Biochemist: The target is a bacterial NADPH-dependent 7-cyano-7-deazaguanine reductase: MDKDTLNKIKSLKLEYKSYPQKELLVAIPNPYPGREYEEEVITSEFTTLCPLNPGQPDFATLAIKYVPDKKLLELKSLKFYLTSYRTVEIFFEEATNRVLDDLVAVVKPKRMEIAAEWNIRGGMGTLIRATYSK

The starting binder is a nanobody, numbered sequentially along its chain: QVQLQESGGGLVQPGGSLRLSCSASGSSISTMLLGWYRQALGKQRELVANIDSDDIDVYIDSVKGRFTISRDNAKNMVYLQMNSLKPEDTAVYFCNAIKPRRTPSDKGGVYWGQGTQVTVSS

Predicted starting complex, target first:
Amino acid sequence: MDKDTLNKIKSLKLEYKSYPQKELLVAIPNPYPGREYEEEVITSEFTTLCPLNPGQPDFATLAIKYVPDKKLLELKSLKFYLTSYRTVEIFFEEATNRVLDDLVAVVKPKRMEIAAEWNIRGGMGTLIRATYSK
Amino acid sequence: QVQLQESGGGLVQPGGSLRLSCSASGSSISTMLLGWYRQALGKQRELVANIDSDDIDVYIDSVKGRFTISRDNAKNMVYLQMNSLKPEDTAVYFCNAIKPRRTPSDKGGVYWGQGTQVTVSS
């Protein structure tokens, strides 16, 4: 990992926005690019705001599962990127698919799946699986 | 079941300061996402600030630099320090906690206090 990448990671800052801050994401080199392996990152602290009632937070457990190609997700920047959704009014489906799109653009994996298990609303739980393959 | 109880609201002049407190009971706050929301008369409730289990805090633009959210896990308390108060900060302030889902059988939850009135007026 070069010095410029390390300095970016050390200096990450969150700001209030009405949209997620994908520019925070950092990718690092995969040390095993010839090996097919799967990585899964799980967080239970993903939250957004309801578009119909923005005074009400929504929350999900995200499981981010991917087969790396040349790059890996850097976890501090991933944490900050996911945190940037806390001020975003967004439906479950758009949030889940936007996370997939932004992560795919940064790491360009062989495959990726985002599984989001959202909070119960109206007695209904919502599980969304969004997938990408090269 | 998490119960939240706010205190520290009141009447203050523009430029003044208040510190809101929120006492939590029924569960430890150490793993929760904690926040303050406010609702002005005739408006929708809005996020003011939140803080996660790693103490990463987020603020809306209108309060950034003036308000500070913090937590004391040992006392099970959440705070909002409000400095340089303006008339537009007048609202009922609500403490919020999100208990994340830990296992498939744990549904998590969103919990609210009753609110405390903050009035900024000369």
């Amino acid at each position: 990992m070069d010095k410029d990448t390390l300095n970016k990671i050390k200096s990450l800052k969150l700001e209030y926005k009405s949209y997620p801050q994908k520019e925070l994401l950092v990718a690092i080199p995969n040390p095993y690019p010839g090996r097919e392996y799967e990585e899964e990152v799980i967080t239970s602290e993903f939250t957004t705001l309801c578009p119909l009632n923005p005074g009400q937070p929504d929350f999900a457990t995200l499981a981010i599962k991917y087969v790396p190609d040349k790059k890996l997700l850097e976890l501090k920047s991933l944490k900050f990127y996911l945190t940037s959704y806390r001020t975003v009014e967004i439906f479950f489906e758009e949030a889940t698919n936007r996370v997939l799109d932004d992560l795919v653009a940064v790491v360009k994996p062989k495959r990726m799946e985002i599984a989001a298990e959202w909070n119960i609303r109206g007695g209904m739980g919502t599980l969304i699986r969004a997938t990408y393959s090269k | 079941q998490v119960q939240l109880q706010e205190s520290g609201g009141g009447l203050v002049q523009p430029g003044g300061s208040l510190r809101l407190s929120c006492s939590a009971s029924g569960s430890s706050i150490s793993t929760m996402l904690l926040g303050w929301y406010r609702q002005a008369l005739g408006k929708q409730r809005e996020l003011v600030a939140n803080i996660d289990s790693d103490d990463i805090d987020v603020y809306i633009d209108s309060v950034k630099g003036r308000f500070t959210i913090s937590r004391d896990n040992a006392k099970n308390m959440v705070y909002l320090q409000m400095n340089s108060l303006k008339p537009e900060d007048t609202a009922v302030y609500f403490c919020n906690a999100i208990k994340p889902r830990r296992t498939p059988s744990d549904k998590g939850g969103v919990y609210w206090g009753q609110g405390t009135q903050v009035t900024v007026s000369s």

Where do they meet?

Structural biologist: The binder's CDR2 faces the target's charged Glu45, Lys79 and Arg86. CDR3 covers target Ser44, Pro57 and Phe59, while the framework reaches target Tyr16, Gly55 and Pro57. All structures and outcomes here are computed, not measured.

Biochemist: In CDR3, Gly108 grazes target Phe59 and Val110 rests against it. Would p.Gly108Tyr with p.Val110Pro be a gain or a loss for binding?

Structural biologist: A predicted loss. Tyr108 meets target Ser44 and Pro110 keeps the Phe59 contact, but the binder shifts, and its Arg45 loses hydrogen bonds to target Gly55. Proline may distort the end of the loop.

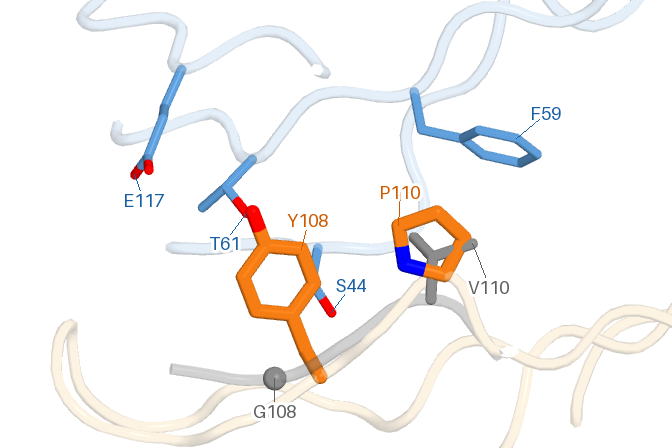
Mutations p.Gly108Tyr and p.Val110Pro near target Ser44 and Phe59, with the old binder laid onto the new pose, old side chains gray, new ones orange and target residues blue. In every panel, a dashed line is a polar contact in that particular model; only those that persist from model to model count as bonds in the text.

Biochemist: CDR2's Asp54 salt-bridges target Lys79, and CDR3's Ile98 touches target Pro57 and Phe59. Predict the outcome of p.Asp54Ser with p.Ile98Asp on complex formation.

Structural biologist: It is predicted to be disfavoured. Ser54 has no steady contact, and Asp98 retains only target Phe59. Losing a salt bridge and putting charge against a hydrophobic patch could both cost.

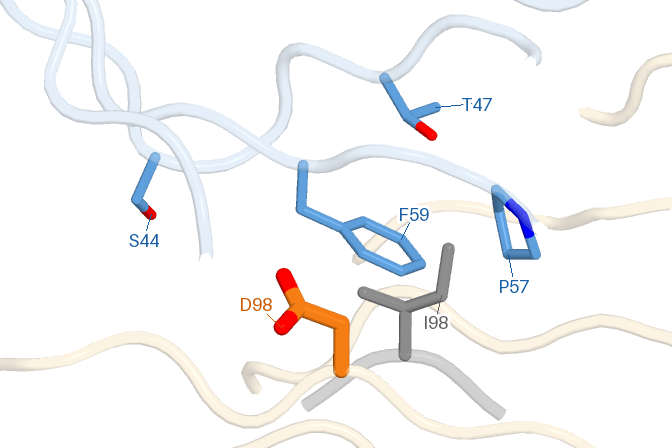
Mutation p.Ile98Asp near target Pro57 and Phe59.

Biochemist: CDR2's Ile56 touches target Lys79, and its backbone hydrogen-bonds to target Arg86. Evaluate the effect on affinity of p.Ile56Leu with p.Gly108Pro, at the glycine grazing target Phe59.

Structural biologist: Predicted affinity increases, making this variant the current lead. Leu56 keeps the backbone bond and nestles among target Leu14, Lys79, Phe80 and Thr83, while Pro108 lies against target Phe59. Leucine's shape may fit better and proline may steady CDR3, but their contributions aren't separable.

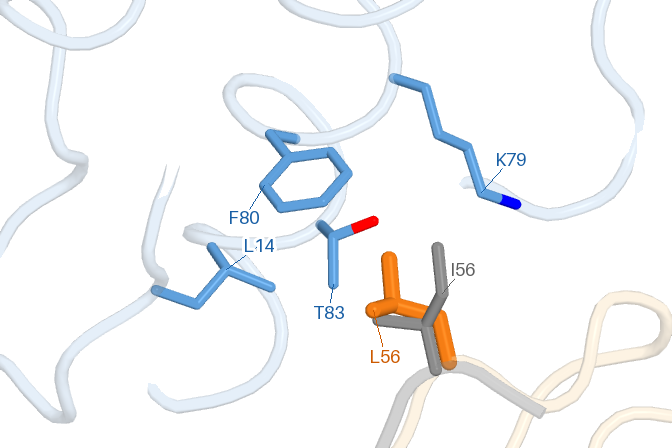
Mutation p.Ile56Leu near target Leu14, Lys79, Phe80 and Thr83.

Biochemist: CDR2's Ile51 only brushes target Arg86. True or false: p.Ile51Gly with p.Pro108Phe, at that Phe59 contact, binds less tightly than the current lead.

Structural biologist: True, as modelled. Phe108 reaches target Ser44, Phe59 and Ala60, but binder Ser53 and Arg102 lose their bonds to target Glu45. Both mutations may loosen their loops.

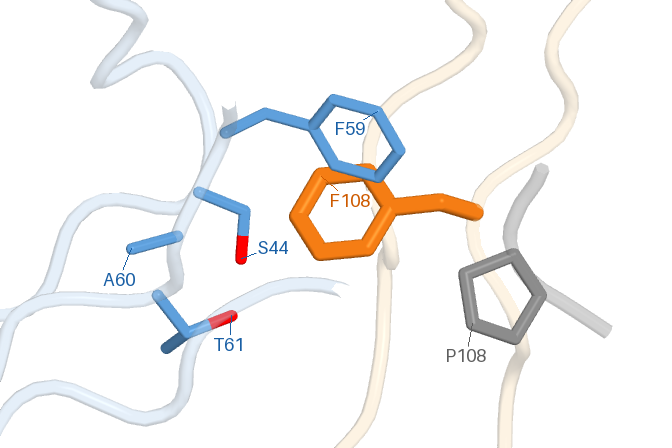
Mutation p.Pro108Phe near target Ser44, Phe59 and Ala60.

Biochemist: Binder Pro108 and Val110 both touch target Phe59. Is binding better after p.Pro108Gly with p.Val110Pro, or not?

Structural biologist: It's predicted to be far worse. Gly108 merely grazes target Ser44, though Pro110 stays on target Phe59. The binder again shifts and loses its hydrogen bonds to target Gly55, casting suspicion on the shared Pro110.

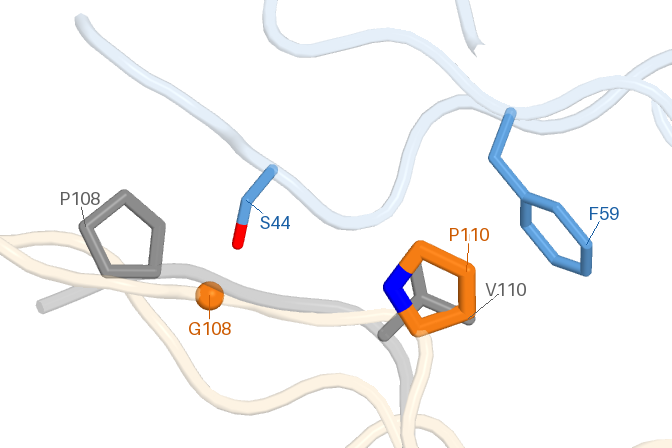
Mutations p.Pro108Gly and p.Val110Pro near target Ser44 and Phe59, with the old binder laid onto the new pose.

Biochemist: CDR2's Ser53 hydrogen-bonds to target Glu45. Is p.Ser53His, with p.Pro108Val at the Phe59 contact, likely to strengthen binding?

Structural biologist: No, the prediction is much weaker binding. His53 keeps the hydrogen bond and Val108 still touches target Phe59, so contacts explain little. Proline's rigidity may matter.

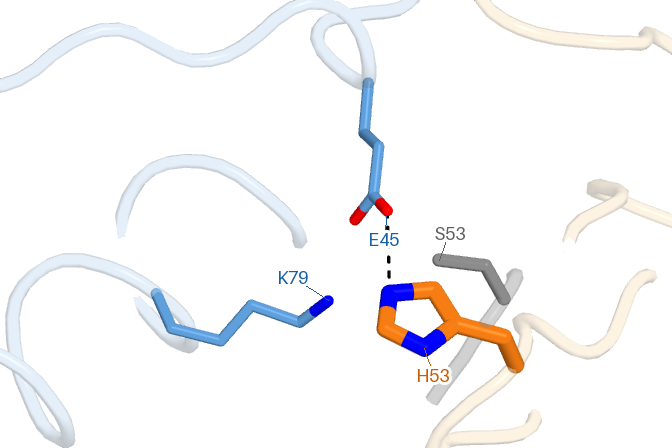
Mutation p.Ser53His near target Glu45 and Lys79.

Biochemist: CDR2's Asp52 salt-bridges target Lys79 and Arg86; CDR3's Arg101 skims target Ser44, Thr61 and Glu117. Would p.Asp52Gln with p.Arg101Leu be a gain or a loss?

Structural biologist: A large predicted loss. Gln52 touches target Glu45 and Arg86, and Leu101 makes a backbone hydrogen bond to target Thr61. Neutral glutamine cannot replace the salt bridges, which probably contributes.

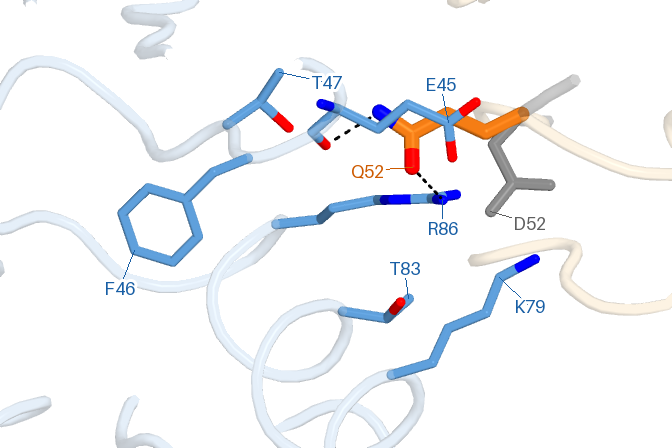
Mutation p.Asp52Gln near target Glu45, Lys79 and Arg86.

Biochemist: Binder Ile51 brushes target Arg86, and CDR3's Pro100 sits against target Ser44. Predict how p.Ile51Asn with p.Pro100Lys affects complex formation.

Structural biologist: It is predicted to be strongly disfavoured. Lys100 gains a salt bridge to target Glu45, but binder Arg102 loses its own. Asn51 has no steady contact; the isoleucine may support the nanobody's fold.

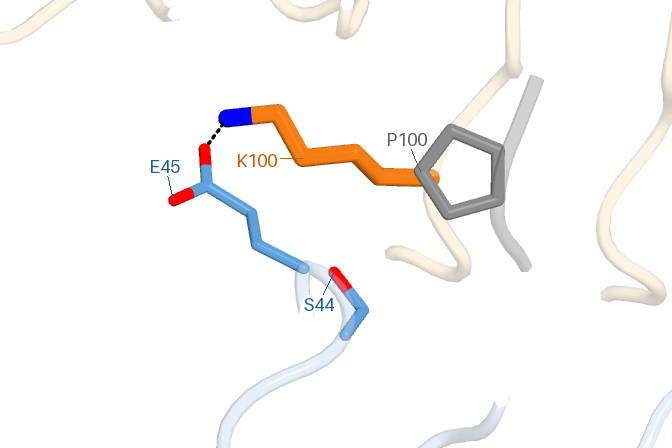
Mutation p.Pro100Lys near target Ser44 and Glu45.

Biochemist: Binder Ser53 hydrogen-bonds to target Glu45; CDR3's Arg102 salt-bridges it and hydrogen-bonds to target Ser44. Evaluate p.Ser53Thr with p.Arg102Lys.

Structural biologist: No discernible effect on predicted affinity, so the current lead stays. Thr53 keeps the hydrogen bond and Lys102 the salt bridge, suggesting that similar chemistry suffices.

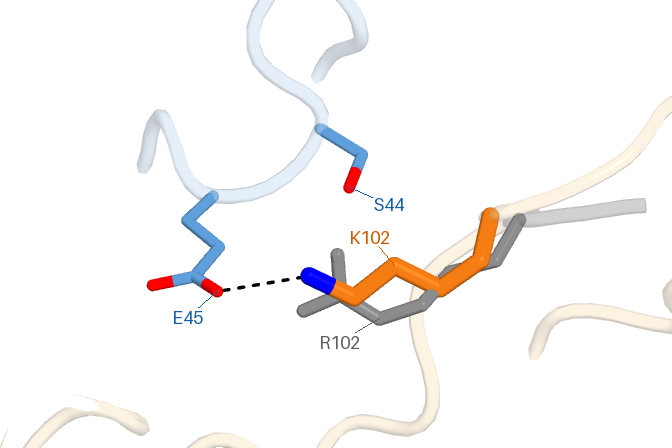
Mutation p.Arg102Lys near target Ser44 and Glu45.

Biochemist: Binder Pro100 and Arg102 both contact target Ser44, the latter also Glu45. True or false: p.Pro100Phe with p.Arg102Lys binds less tightly than the current lead.

Structural biologist: False; it is predicted to bind more tightly and becomes the current lead. Phe100 spans target Ser44, Glu45 and Phe59, while Lys102 pairs with that glutamate. Since p.Arg102Lys also appears in the neutral variant, the aromatic ring is the likelier contributor, though it isn't tested alone.

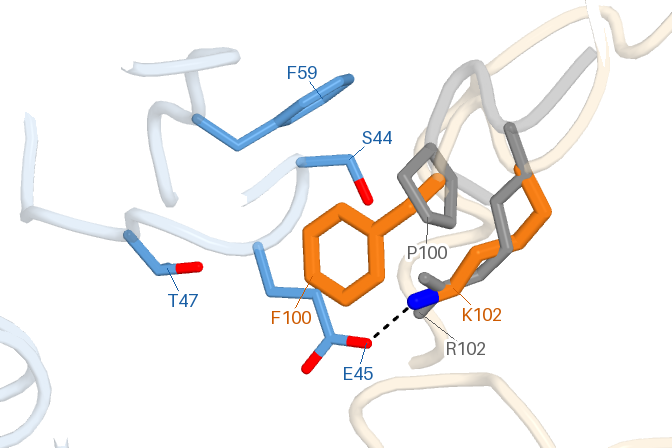
Mutations p.Pro100Phe and p.Arg102Lys near target Ser44, Glu45 and Phe59.

Biochemist: CDR1's Thr31 scarcely reaches target Glu45, and CDR3's Gly109 grazes target Phe59. Is binding better after p.Thr31Val with p.Gly109Trp?

Structural biologist: No, it's computed to be far worse. Neither new residue holds a target contact. Perhaps CDR3 needs glycine's small size or backbone freedom there.

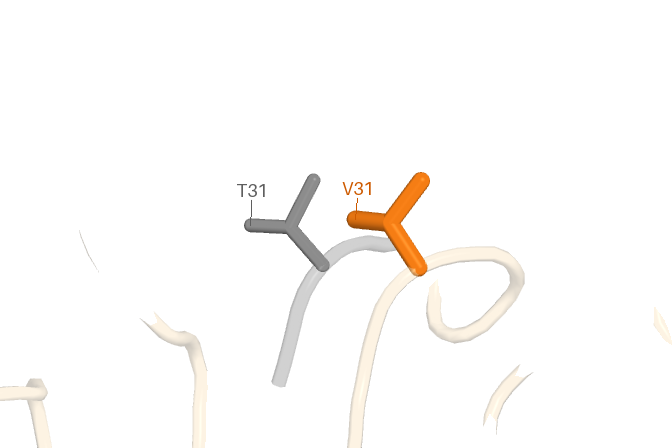
Mutation p.Thr31Val, with no target residue close enough to draw.

Biochemist: CDR2's Asn50 hydrogen-bonds to target Arg86, and Phe100 covers target Ser44, Glu45 and Phe59. Is p.Asn50Thr with p.Phe100Leu likely to strengthen binding?

Structural biologist: No, it is expected to weaken it. Thr50 preserves the bond, but Leu100 misses target Phe59 and binder Lys102 loses its salt bridge. Leucine may lack the ring's reach.

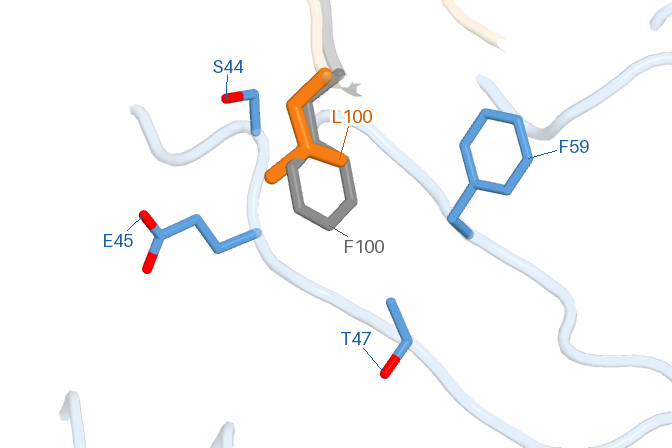
Mutation p.Phe100Leu near target Ser44, Glu45 and Phe59.

Biochemist: Binder Lys102 pairs with target Glu45, and Pro108 touches target Phe59. Would p.Lys102Ala with p.Pro108Phe be a gain or a loss?

Structural biologist: A predicted loss. Ala102 makes no steady contact. Phe108 meets target Phe59 and Ala60, but binder Phe100 loses its Phe59 contact, so the two binder rings may compete.

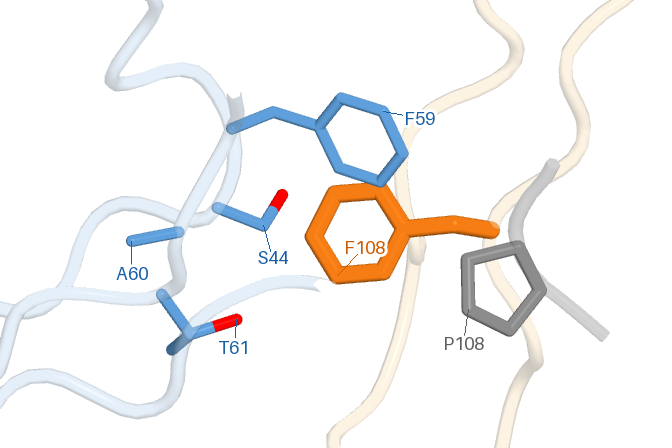
Mutation p.Pro108Phe near target Phe59 and Ala60.

Biochemist: CDR1's Leu33 touches target Thr47 and Arg86. Predict complex formation after p.Leu33Thr with p.Phe100Ala, which replaces the ring over target Ser44, Glu45 and Phe59.

Structural biologist: It is predicted to be disfavoured. Thr33 hydrogen-bonds to target Glu45, and Ala100 reaches only target Ser44. New polar bonds apparently don't repay the lost packing.

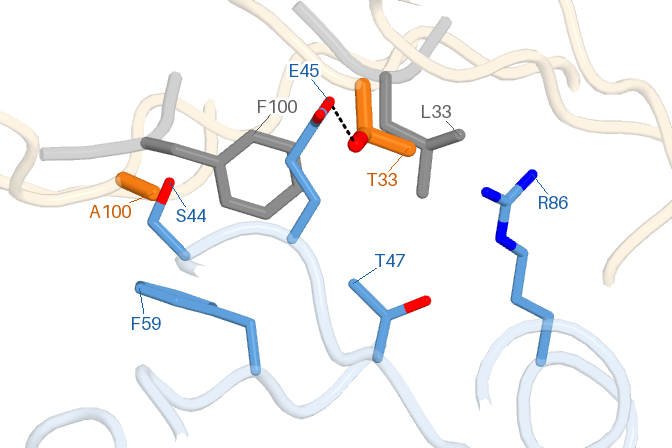
Mutations p.Leu33Thr and p.Phe100Ala near target Ser44, Glu45, Thr47, Phe59 and Arg86.

Biochemist: Binder Ile51 brushes target Arg86, and Ser53 now only skims target Glu45. Evaluate p.Ile51Asp with p.Ser53Arg.

Structural biologist: Predicted affinity decreases sharply. Arg53 salt-bridges target Glu45, but Asp51 has no steady contact, and binder Asn50 loses its bond to target Arg86. Charge at a probably inward-facing position 51 may unsettle CDR2.

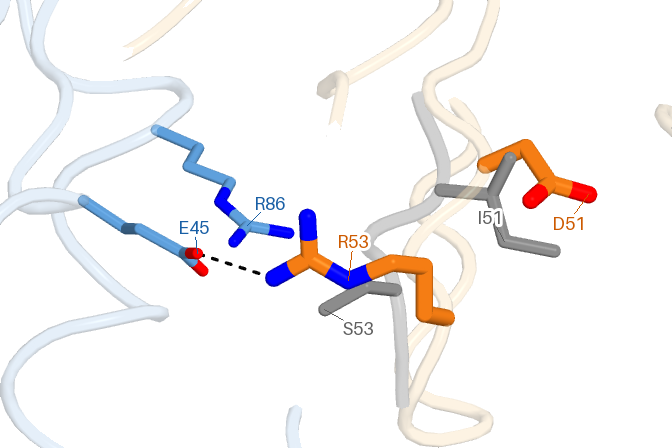
Mutations p.Ile51Asp and p.Ser53Arg near target Glu45 and Arg86.

Biochemist: Binder Ser53 skims target Glu45, and Leu56 sits among target Leu14, Lys79, Phe80 and Thr83. True or false: p.Ser53Asn with p.Leu56Tyr binds less tightly than the current lead.

Structural biologist: True, by prediction. Asn53 still only skims the glutamate, while Tyr56 loses target Leu14 and Thr83. Its flat ring probably fits less well.

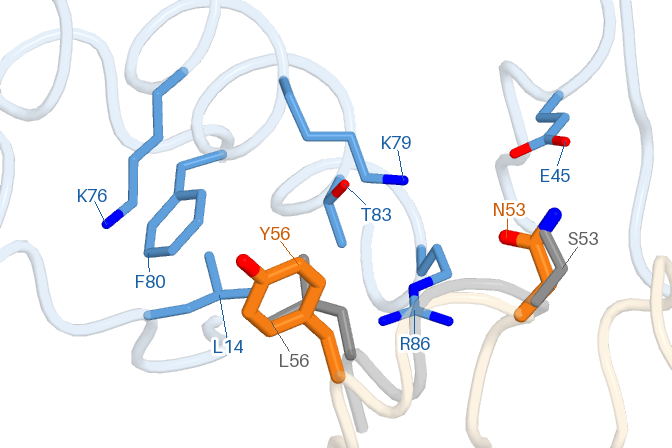
Mutations p.Ser53Asn and p.Leu56Tyr near target Leu14, Glu45, Lys79, Phe80 and Thr83.

Biochemist: Which variant is best overall?

Structural biologist: The one carrying p.Ile56Leu, p.Pro100Phe, p.Arg102Lys and p.Gly108Pro. It is predicted to bind far better than the start, with a confidently modelled interface: QVQLQESGGGLVQPGGSLRLSCSASGSSISTMLLGWYRQALGKQRELVANIDSDDLDVYIDSVKGRFTISRDNAKNMVYLQMNSLKPEDTAVYFCNAIKFRKTPSDKPGVYWGQGTQVTVSS

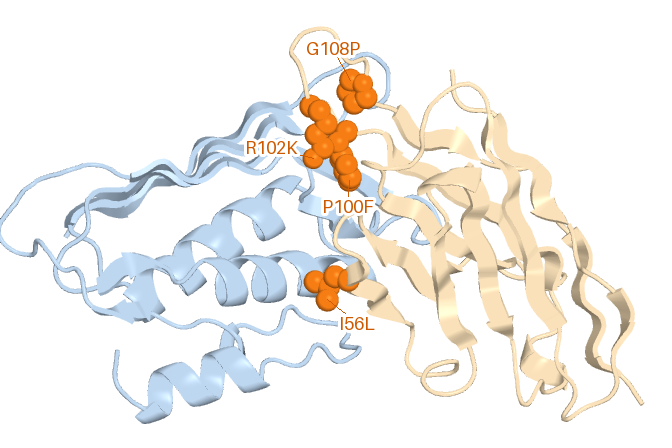
The final complex, with the target pale blue, the binder pale orange and mutated side chains as orange spheres.

Biochemist: What does this target want from a binder?

Structural biologist: The mutations come in pairs, so individual preferences are inferences. The predictions favor hydrophobic binder residues around target Phe59: Ile98, aromatic Phe100, rigid Pro108 and Val110. They favor leucine at binder position 56, beside target Leu14 and Phe80, and complementary charges: binder Asp52 and Asp54 facing the target's Lys79–Arg86 patch, and a positive residue at 102 facing target Glu45. Binder Leu33 adds packing, and framework Arg45 holds the backbone of target Gly55.

They argue against proline at binder position 110, bulk at 109, charge at 98, tyrosine at 56 and replacing Ile51. A new contact seldom appears to help when it costs an established one.